The target is a phage head-tail adaptor from Liquorilactobacillus, or possibly one domain of it. Its binding site spans several strands and their neighbouring loops, where aspartates lie among hydrophobic side chains.

Target sequence: MKTYQPYQLTKNCELGTIKSTTNKFTGVSLPGGFVKTKTAHYVPLKRTKAQKYSLLGTTLEHTIEIVIQHQDLTDIDVAHINGADYDIIDNSPDDSSEYITYDILTLKKIEKVGGKSG

Starting 64-residue minibinder: SQRLRQQVEQLMRQLYPPEEQKRNDLFLDKLAQKYAGAPERYDQNMERLLRILRRIRARRQAQQ

Co-folded model of the target and the binder:
């Protein structure tokens, strides 16, 4: 049975959301940047799930899974890791009665569009 | 009606081609199965998906 201890979550990420900005003079909403709500320690998971699932136009090989300590992710839908933003497309909270439990997040990298187009 | 899954499905049909819809439906079915005993967690995940899909739609519209 796989369990985790806090010291095994050796990497750091930021959790939060992407905030759009609206130009008050034009009323145009522009894509915003990542806004951090909290930081979290994590460790990546090895992929063992079947490859027949894809979401949001990508395959499982274009997603990663990470483990974090169980925590409230209300209003958190983006993880920021090593300068890249990831949508949190699945959060599998551990409902066990253990005092320290862990969540598995499935992350899909948010692709940036090169250059402005008109 | 305020059925979160229907809203997610509507956005997925709007944003992705038909060949992706079967895979998206399978993901939603697995999510419903995973959280069958935890409806609050299911709703939290569906609300997160809805926000993500709305951001994808907004980004695509801003690039036109």
């Amino acid at each position: 049975m796989k369990t985790y201890q806090p010291y095994q979550l050796t990497k750091n990420c930021e959790l939060g959301t992407i905030k759009s900005t609206t130009n008050k003079f034009t009323g145009v909403s522009l894509p915003g940047g990542f806004v951090k709500t909290k930081t979290a320690h994590y460790v990546p998971l090895k992929r063992t799930k079947a490859q027949k699932y894809s979401l949001l136009g990508t395959t499982l090989e274009h997603t990663i899974e990470i483990v974090i300590q169980h925590q409230d992710l209300t209003d958190i839908d983006v993880a920021h890791i090593n300068g890249a933003d990831y949508d949190i497309i699945d959060n599998s909270p551990d409902d066990s009665s253990e005092y320290i439990t862990y969540d598995i997040l499935t992350l899909k990298k948010i692709e940036k569009v090169g250059g402005k187009s008109g | 009606s305020q059925r979160l899954r229907q809203q997610v499905e509507q956005l997925m049909r709007q944003l992705y081609p038909p060949e992706e819809q079967k895979r998206n439906d399978l993901f939603l079915d697995k999510l419903a199965q995973k959280y069958a005993g935890a409806p609050e967690r299911y709703d939290q995940n569906m609300e997160r998906l809805l926000r993500i899909l709305r951001r994808i739609r907004a980004r695509r519209q801003a690039q036109q």

At the start, the binder met the target mainly through its second and third helices. A script chose the mutations, and each step was built on and compared with the template, meaning the best design so far. All structures and outcomes here were computed from predicted interfaces, and none was measured.

## Step 1: p.Arg48Leu/p.Arg59Trp

With p.Arg48Leu/p.Arg59Trp, the binder was predicted to bind far less readily. In its third helix, Arg48 had hydrogen-bonded to the backbone of target Ile76 and rested against Asp77 and Ile88, while binder Arg59 only grazed target Ile110. The variant could not be placed reliably. Leucine's side chain cannot form that hydrogen bond, a plausible cause, although the two mutations were not separated.

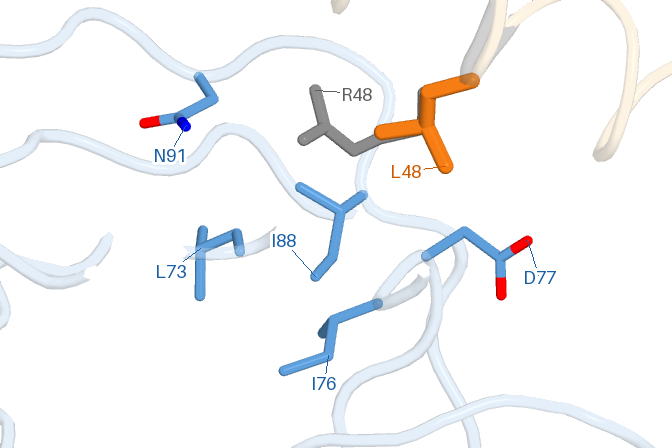
Binder p.Arg48Leu overlaid on the template's pose, with the old side chain gray, the new one orange, and target residues including Ile76, Asp77 and Ile88 blue. Dashes in these pictures mark polar contacts in a single prediction; only those that persist from model to model count as bonds in the text.

## Step 2: p.Lys34Tyr

The mutation p.Lys34Tyr was expected to weaken the complex greatly. Lys34, in the binder's second helix, had formed a salt bridge with target Asp90 and a hydrogen bond with Ser92. With tyrosine, no dependable binding arrangement emerged, probably because a bulky neutral ring cannot replace a flexible positive charge beside an aspartate.

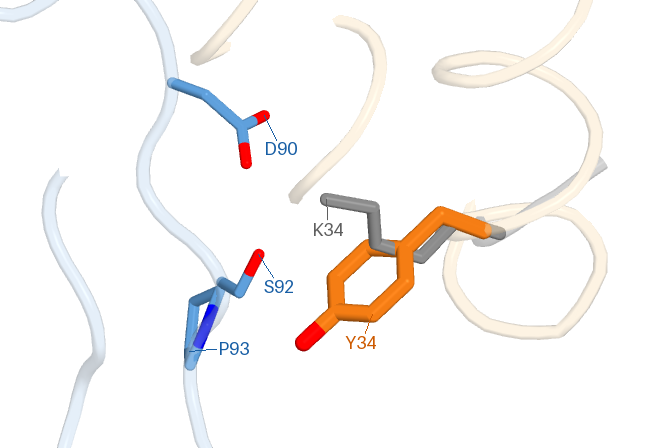
Binder p.Lys34Tyr overlaid on the template's pose, near target Asp90, Ser92 and Pro93.

## Step 3: p.Arg23Ala/p.Leu31Gln

The change was p.Arg23Ala/p.Leu31Gln, and the modelled hold was tighter. In the binder's second helix, Arg23 had only brushed target Ser54, and alanine made no lasting contact. Binder Leu31 had scarcely reached target Asp90, whereas glutamine hydrogen-bonded to it. An amide suits a carboxylate better than a hydrocarbon does, though neither mutation was tested alone. Both entered the template.

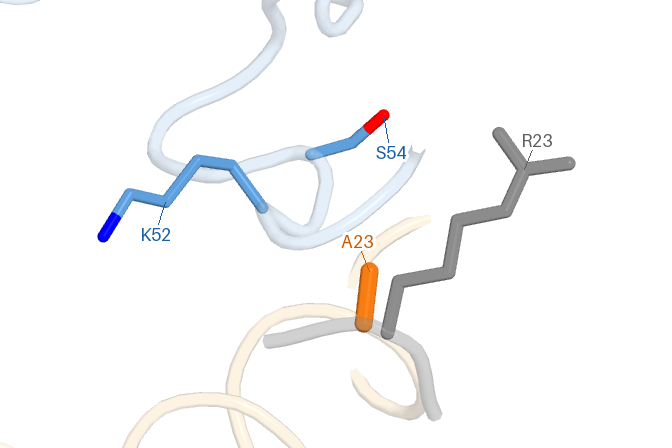
Binder p.Arg23Ala with target Lys52 and Ser54.

## Step 4: p.Arg55His

Due to p.Arg55His, the predicted interaction was severely undermined. Arg55, in the binder's third helix, had lain against target Ile18 and formed a salt bridge with Asp87. The variant's placement was uncertain. Histidine is shorter and mostly neutral, so it likely lacked both the reach and the charge.

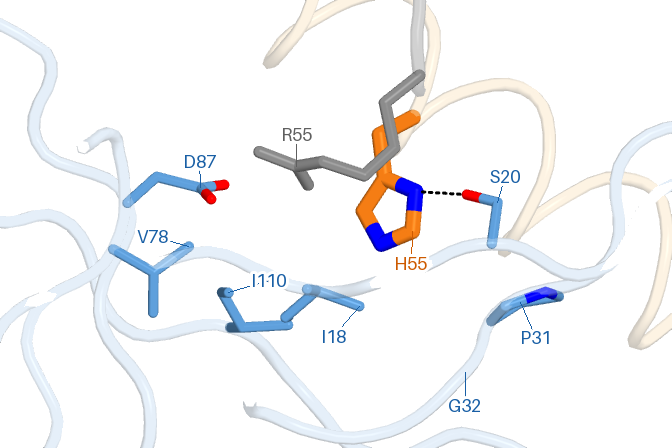
Binder p.Arg55His with target Ile18, Val78 and Asp87.

## Step 5: p.Leu53Phe

The p.Leu53Phe variant was predicted to engage the target less strongly than the template did. Neither side chain at this third-helix position kept in contact with the target. Elsewhere, binder Asn24 gained a hydrogen bond to target Thr59, while binder Asn45 lost its bond to the backbone of target Asn91. The larger ring may have acted indirectly by shifting the helices.

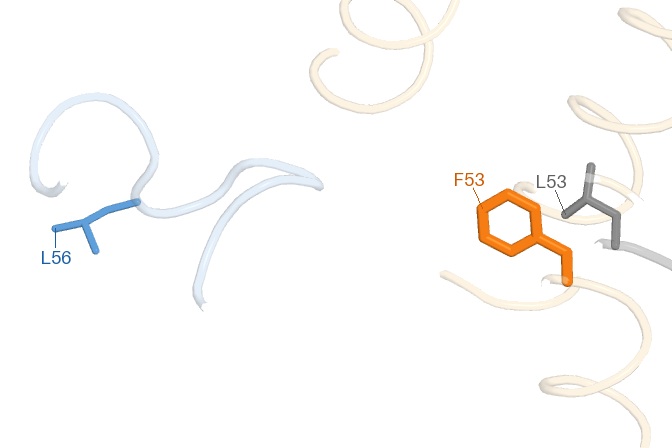
Binder p.Leu53Phe with target Leu56.

## Step 6: p.Arg48His

Carrying p.Arg48His, the binder was expected to bind much less readily. Its Arg48 had contacted target Ile76, Asp77 and Ile88, and histidine left no trustworthy model of the complex. This time position 48 changed alone, suggesting that it needs a long side chain able to lie across the surface and still donate a hydrogen bond to the backbone.

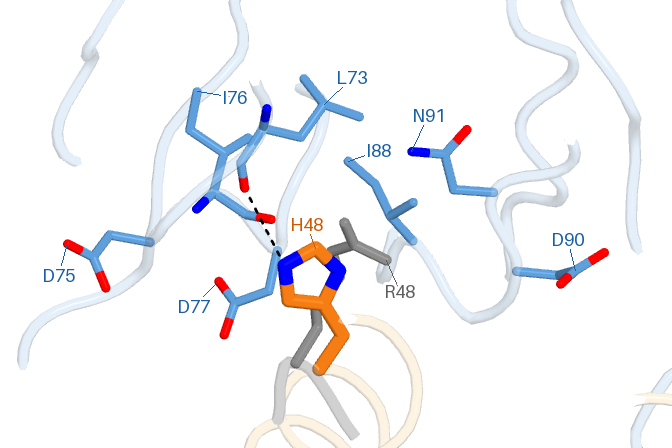
Binder p.Arg48His with target Ile76, Asp77 and Ile88.

## Step 7: p.Arg59Glu

The mutation p.Arg59Glu was expected to strengthen the complex greatly. Arg59, in the binder's third helix, had leaned on target Val113, whereas glutamate had no regular partner. The new contacts appeared on the second helix: the backbone of binder Ala23 hydrogen-bonded to target Thr59, and binder Phe27 settled against target Thr59 and Ile89. Reversing a charge in an arginine-rich helix may have let the binder seat differently. This variant became the template.

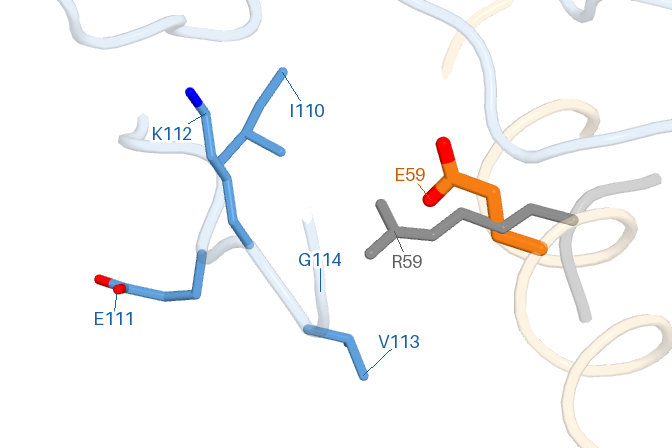
Binder p.Arg59Glu with target Ile110, Lys112 and Val113.

## Step 8: p.Leu15Val

After the change p.Leu15Val, the computed hold was neither appreciably tighter nor looser. Neither residue engaged the target from this position in the binder's first helix, which probably explains the tolerance. Binder Leu49 picked up a contact with target Ile89, but the template was kept.

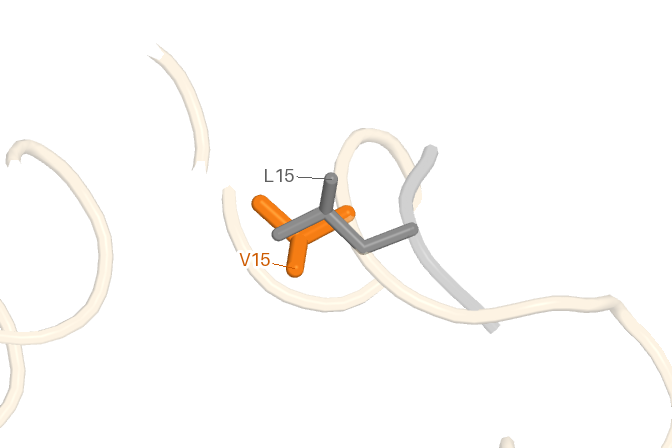
Binder p.Leu15Val, with no target residue close enough to draw.

## Step 9: p.Lys22Arg

With p.Lys22Arg, the predicted interaction was essentially undisturbed. This second-helix position had no consistent target partner before or after, and the swap preserved the positive charge. It was not carried forward.

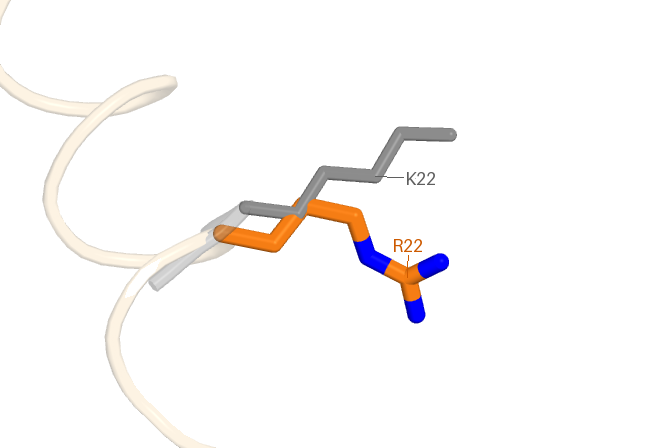
Binder p.Lys22Arg, with no target residue near enough to show.

## Step 10: p.Asn24Phe/p.Arg60Gln

The p.Asn24Phe/p.Arg60Gln variant was modelled as engaging the target less strongly than the template. Binder Asn24 had hydrogen-bonded to target Thr59, which phenylalanine merely skimmed. Binder position 60 made no sustained contact either way. The lost polar bond seems the likelier cause, but an indirect effect of Gln60 cannot be excluded.

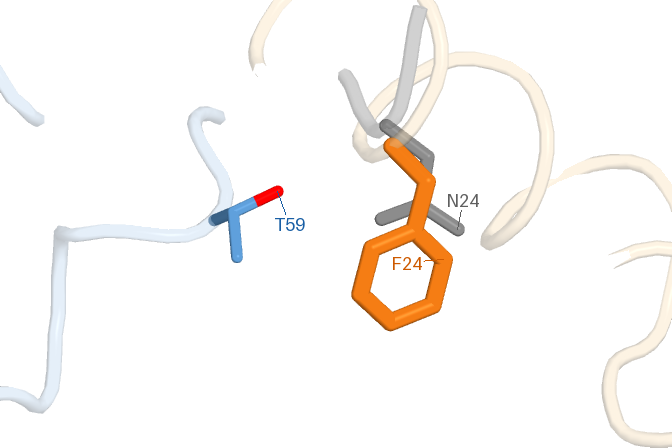
Binder p.Asn24Phe with target Thr59.

## Step 11: p.Arg51Met

With p.Arg51Met, the binder was predicted to bind far less readily. Its third-helix Arg51 had formed a salt bridge with target Asp77, and the variant found no convincing position on the target. Methionine keeps much of arginine's length without its charge, which points to the charge as the important feature.

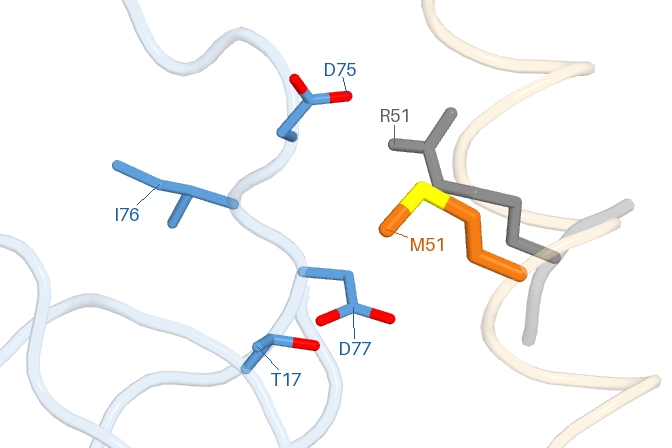
Binder p.Arg51Met with target Asp75, Ile76 and Asp77.

## Step 12: p.Asn24His/p.Arg48Trp

Together, p.Asn24His/p.Arg48Trp were expected to weaken the complex sharply. Binder Asn24 had bonded to target Thr59, and binder Arg48 to the backbone of target Ile76. The new complex was too uncertain for contacts to be assigned. A rigid tryptophan may fit poorly where arginine stretched over target Asp77 and Ile88, consistent with step 6, though His24 could also have contributed.

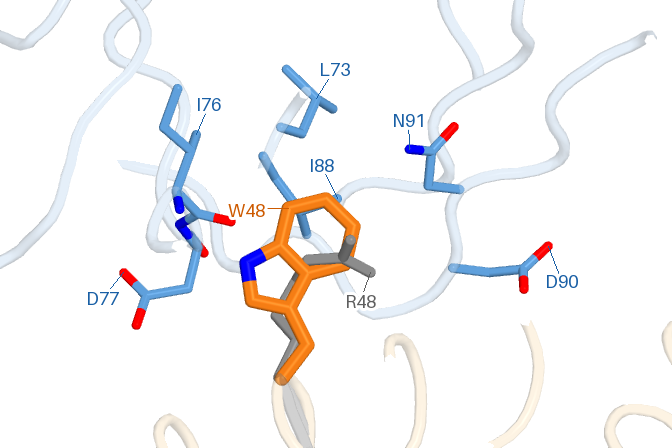
Binder p.Arg48Trp overlaid on the template's pose, near target Ile76, Asp77 and Ile88.

## Step 13: p.Gln31Arg

The change was p.Gln31Arg, and the modelled hold was much looser. Binder Gln31 had hydrogen-bonded to target Asp90. Arginine made a salt bridge there and also bonded to the backbone of target Ile89. Other contacts rearranged: binder Tyr35 lost its bond to the backbone of target Asn91, binder Arg48 traded packing for a salt bridge at target Asp77, binder Ile52 moved from target Asp77 to Ile89, and binder Asn45 met target Asp90. These contacts do not readily explain so large a drop, though the longer side chain may have disturbed the wider fit.

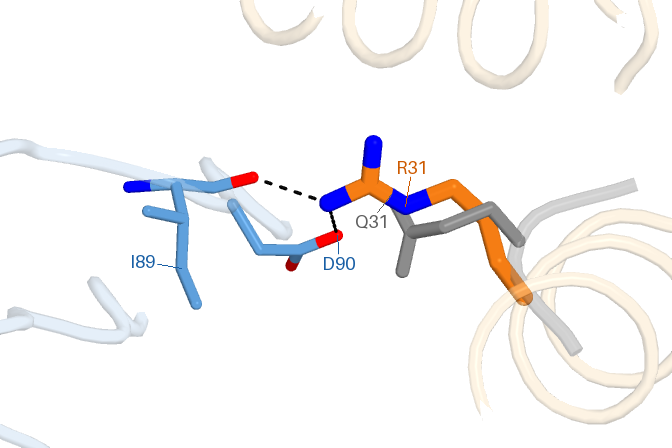
Binder p.Gln31Arg with target Ile89 and Asp90.

## Step 14: p.Ala23Gln/p.Arg60Lys

Under p.Ala23Gln/p.Arg60Lys, the computed interaction was largely undisturbed. Like alanine, binder Gln23 sat against target Thr58, but the backbone hydrogen bond to target Thr59 was gone. Binder position 60 still had no stable partner, while binder Arg41 gained a salt bridge with target Asp103. Loss and gain may have cancelled, and the template stayed.

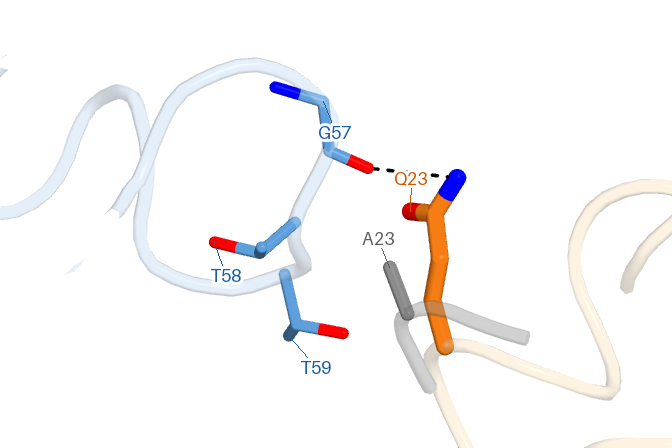
Binder p.Ala23Gln with target Gly57, Thr58 and Thr59.

## Step 15: p.Lys30Glu

The p.Lys30Glu variant was predicted to engage the target about as strongly as the template. Lys30, in the binder's second helix, had no persistent contact, and glutamate only just reached target Leu60. Binder Asn45 gained a hydrogen bond to target Asp90, and binder Leu49 met target Ile89. The position seemed peripheral enough to accept either charge, and the mutation was not kept.

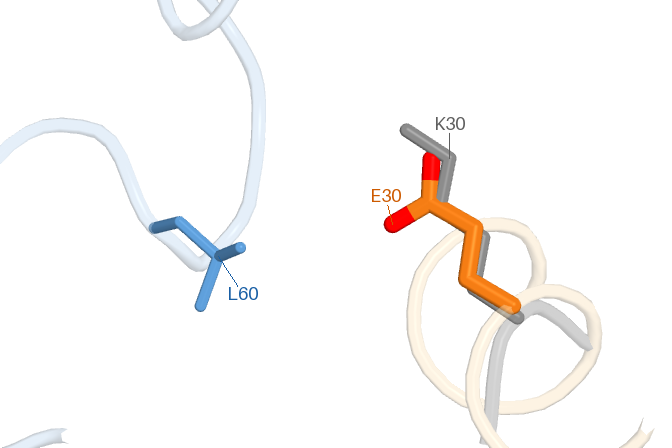
Binder p.Lys30Glu with target Leu60.

## Step 16: p.Asn45Asp/p.Ile52Val

Bearing p.Asn45Asp/p.Ile52Val, the binder was expected to bind far less readily. In its third helix, Asn45 had bonded to the backbone of target Asn91, and Ile52 had rested on target Asp77 and Asp87. The variant had no reliable placement. Aspartate removes a hydrogen-bond donor and brings negative charge to an acidic surface, while valine covers less area, so either or both could be responsible.

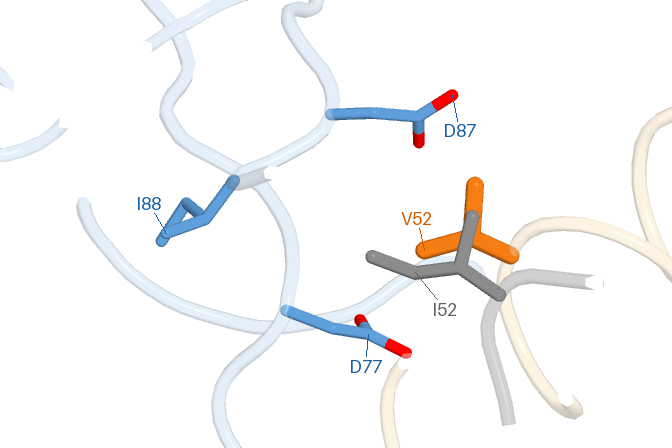
Binder p.Ile52Val with target Asp77, Asp87 and Ile88.

## Step 17: p.Asn24Ser/p.Arg55Asn

The pair p.Asn24Ser/p.Arg55Asn was expected to weaken the complex greatly. Binder Asn24 had bonded to target Thr59, and binder Arg55 had contacted target Ile18 and Asp87. With both shortened, the binding geometry became uncertain. Losing the salt bridge would fit step 4, although the share due to Ser24 is unknown.

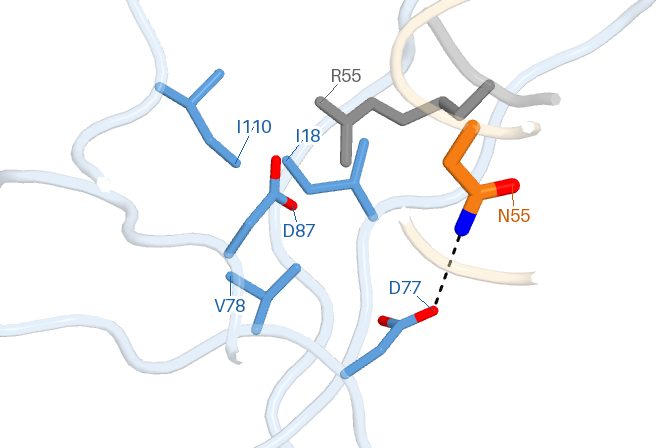
Binder p.Arg55Asn with target Ile18, Asp77 and Asp87.

## Step 18: p.Arg51Gln

The change p.Arg51Gln made the predicted hold far looser. Binder Arg51 had paired with target Asp77, and glutamine yielded no credible complex. Since this polar neutral residue fared poorly just as methionine had, hydrogen-bonding ability was apparently no substitute for positive charge.

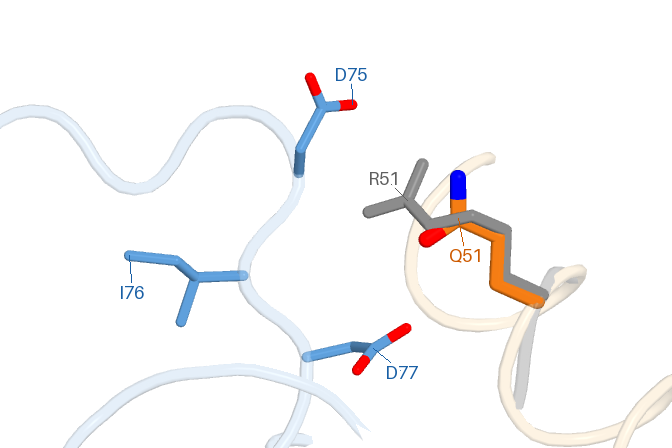
Binder p.Arg51Gln overlaid on the template's pose, near target Asp75, Ile76 and Asp77.

## Step 19: p.Gln63Asn

With p.Gln63Asn, the modelled interaction was practically undisturbed. Gln63, near the binder's C-terminus, had only a glancing contact with target Val113, and the shorter asparagine had none that lasted. There was probably little to lose, and the template was retained.

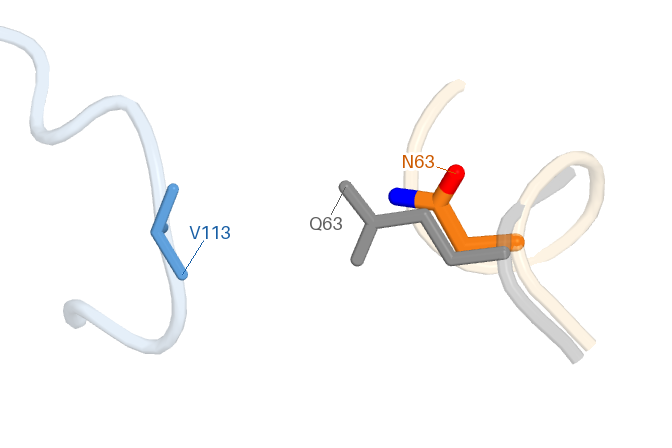
Binder p.Gln63Asn with target Val113.

## The resulting design

The best design came from step 7 and carried p.Arg23Ala/p.Leu31Gln/p.Arg59Glu. It was predicted to bind far better than the start, with a confidently modelled interface.

Final sequence: SQRLRQQVEQLMRQLYPPEEQKANDLFLDKQAQKYAGAPERYDQNMERLLRILRRIRAERQAQQ

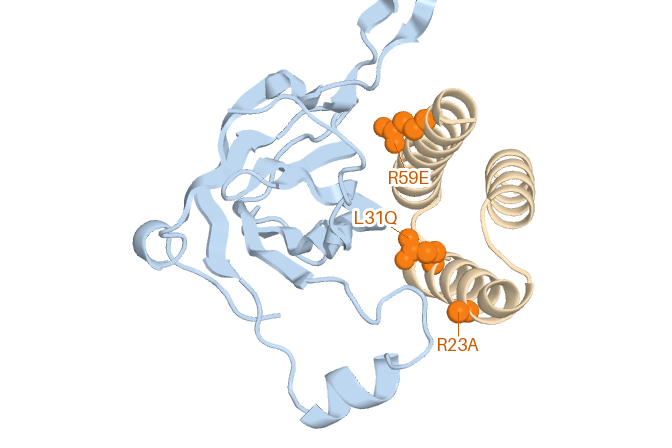
The whole final complex, with the target pale blue, the binder pale orange, and side chains that differ from the start as orange spheres.

The predictions favor a binder that meets this target's aspartates with well-placed positive side chains: binder Lys34 at target Asp90, Arg51 at Asp77, and Arg55 at Asp87. They also favor arginine at binder position 48, reaching the backbone of target Ile76 while lying over Asp77 and Ile88. Single mutations at each of these four positions caused large predicted losses.

Around that core, the models favor neutral amides at binder positions 24, 31 and 45, bonding to target Thr59, Asp90 and Asn91 respectively, plus isoleucine at 52, although most of that evidence came from paired mutations. Binder Phe27 supplied hydrophobic packing, Tyr35 hydrogen bonds, and Arg41 a salt bridge to target Asp95, but none was varied.

Extra positive charge was not favored everywhere, since glutamate outperformed arginine at binder position 59, as did glutamine at 31. The predictions argue against shortening or neutralizing the four key basic residues, against phenylalanine at binder position 53, and against trusting a new salt bridge without checking the rest of the interface.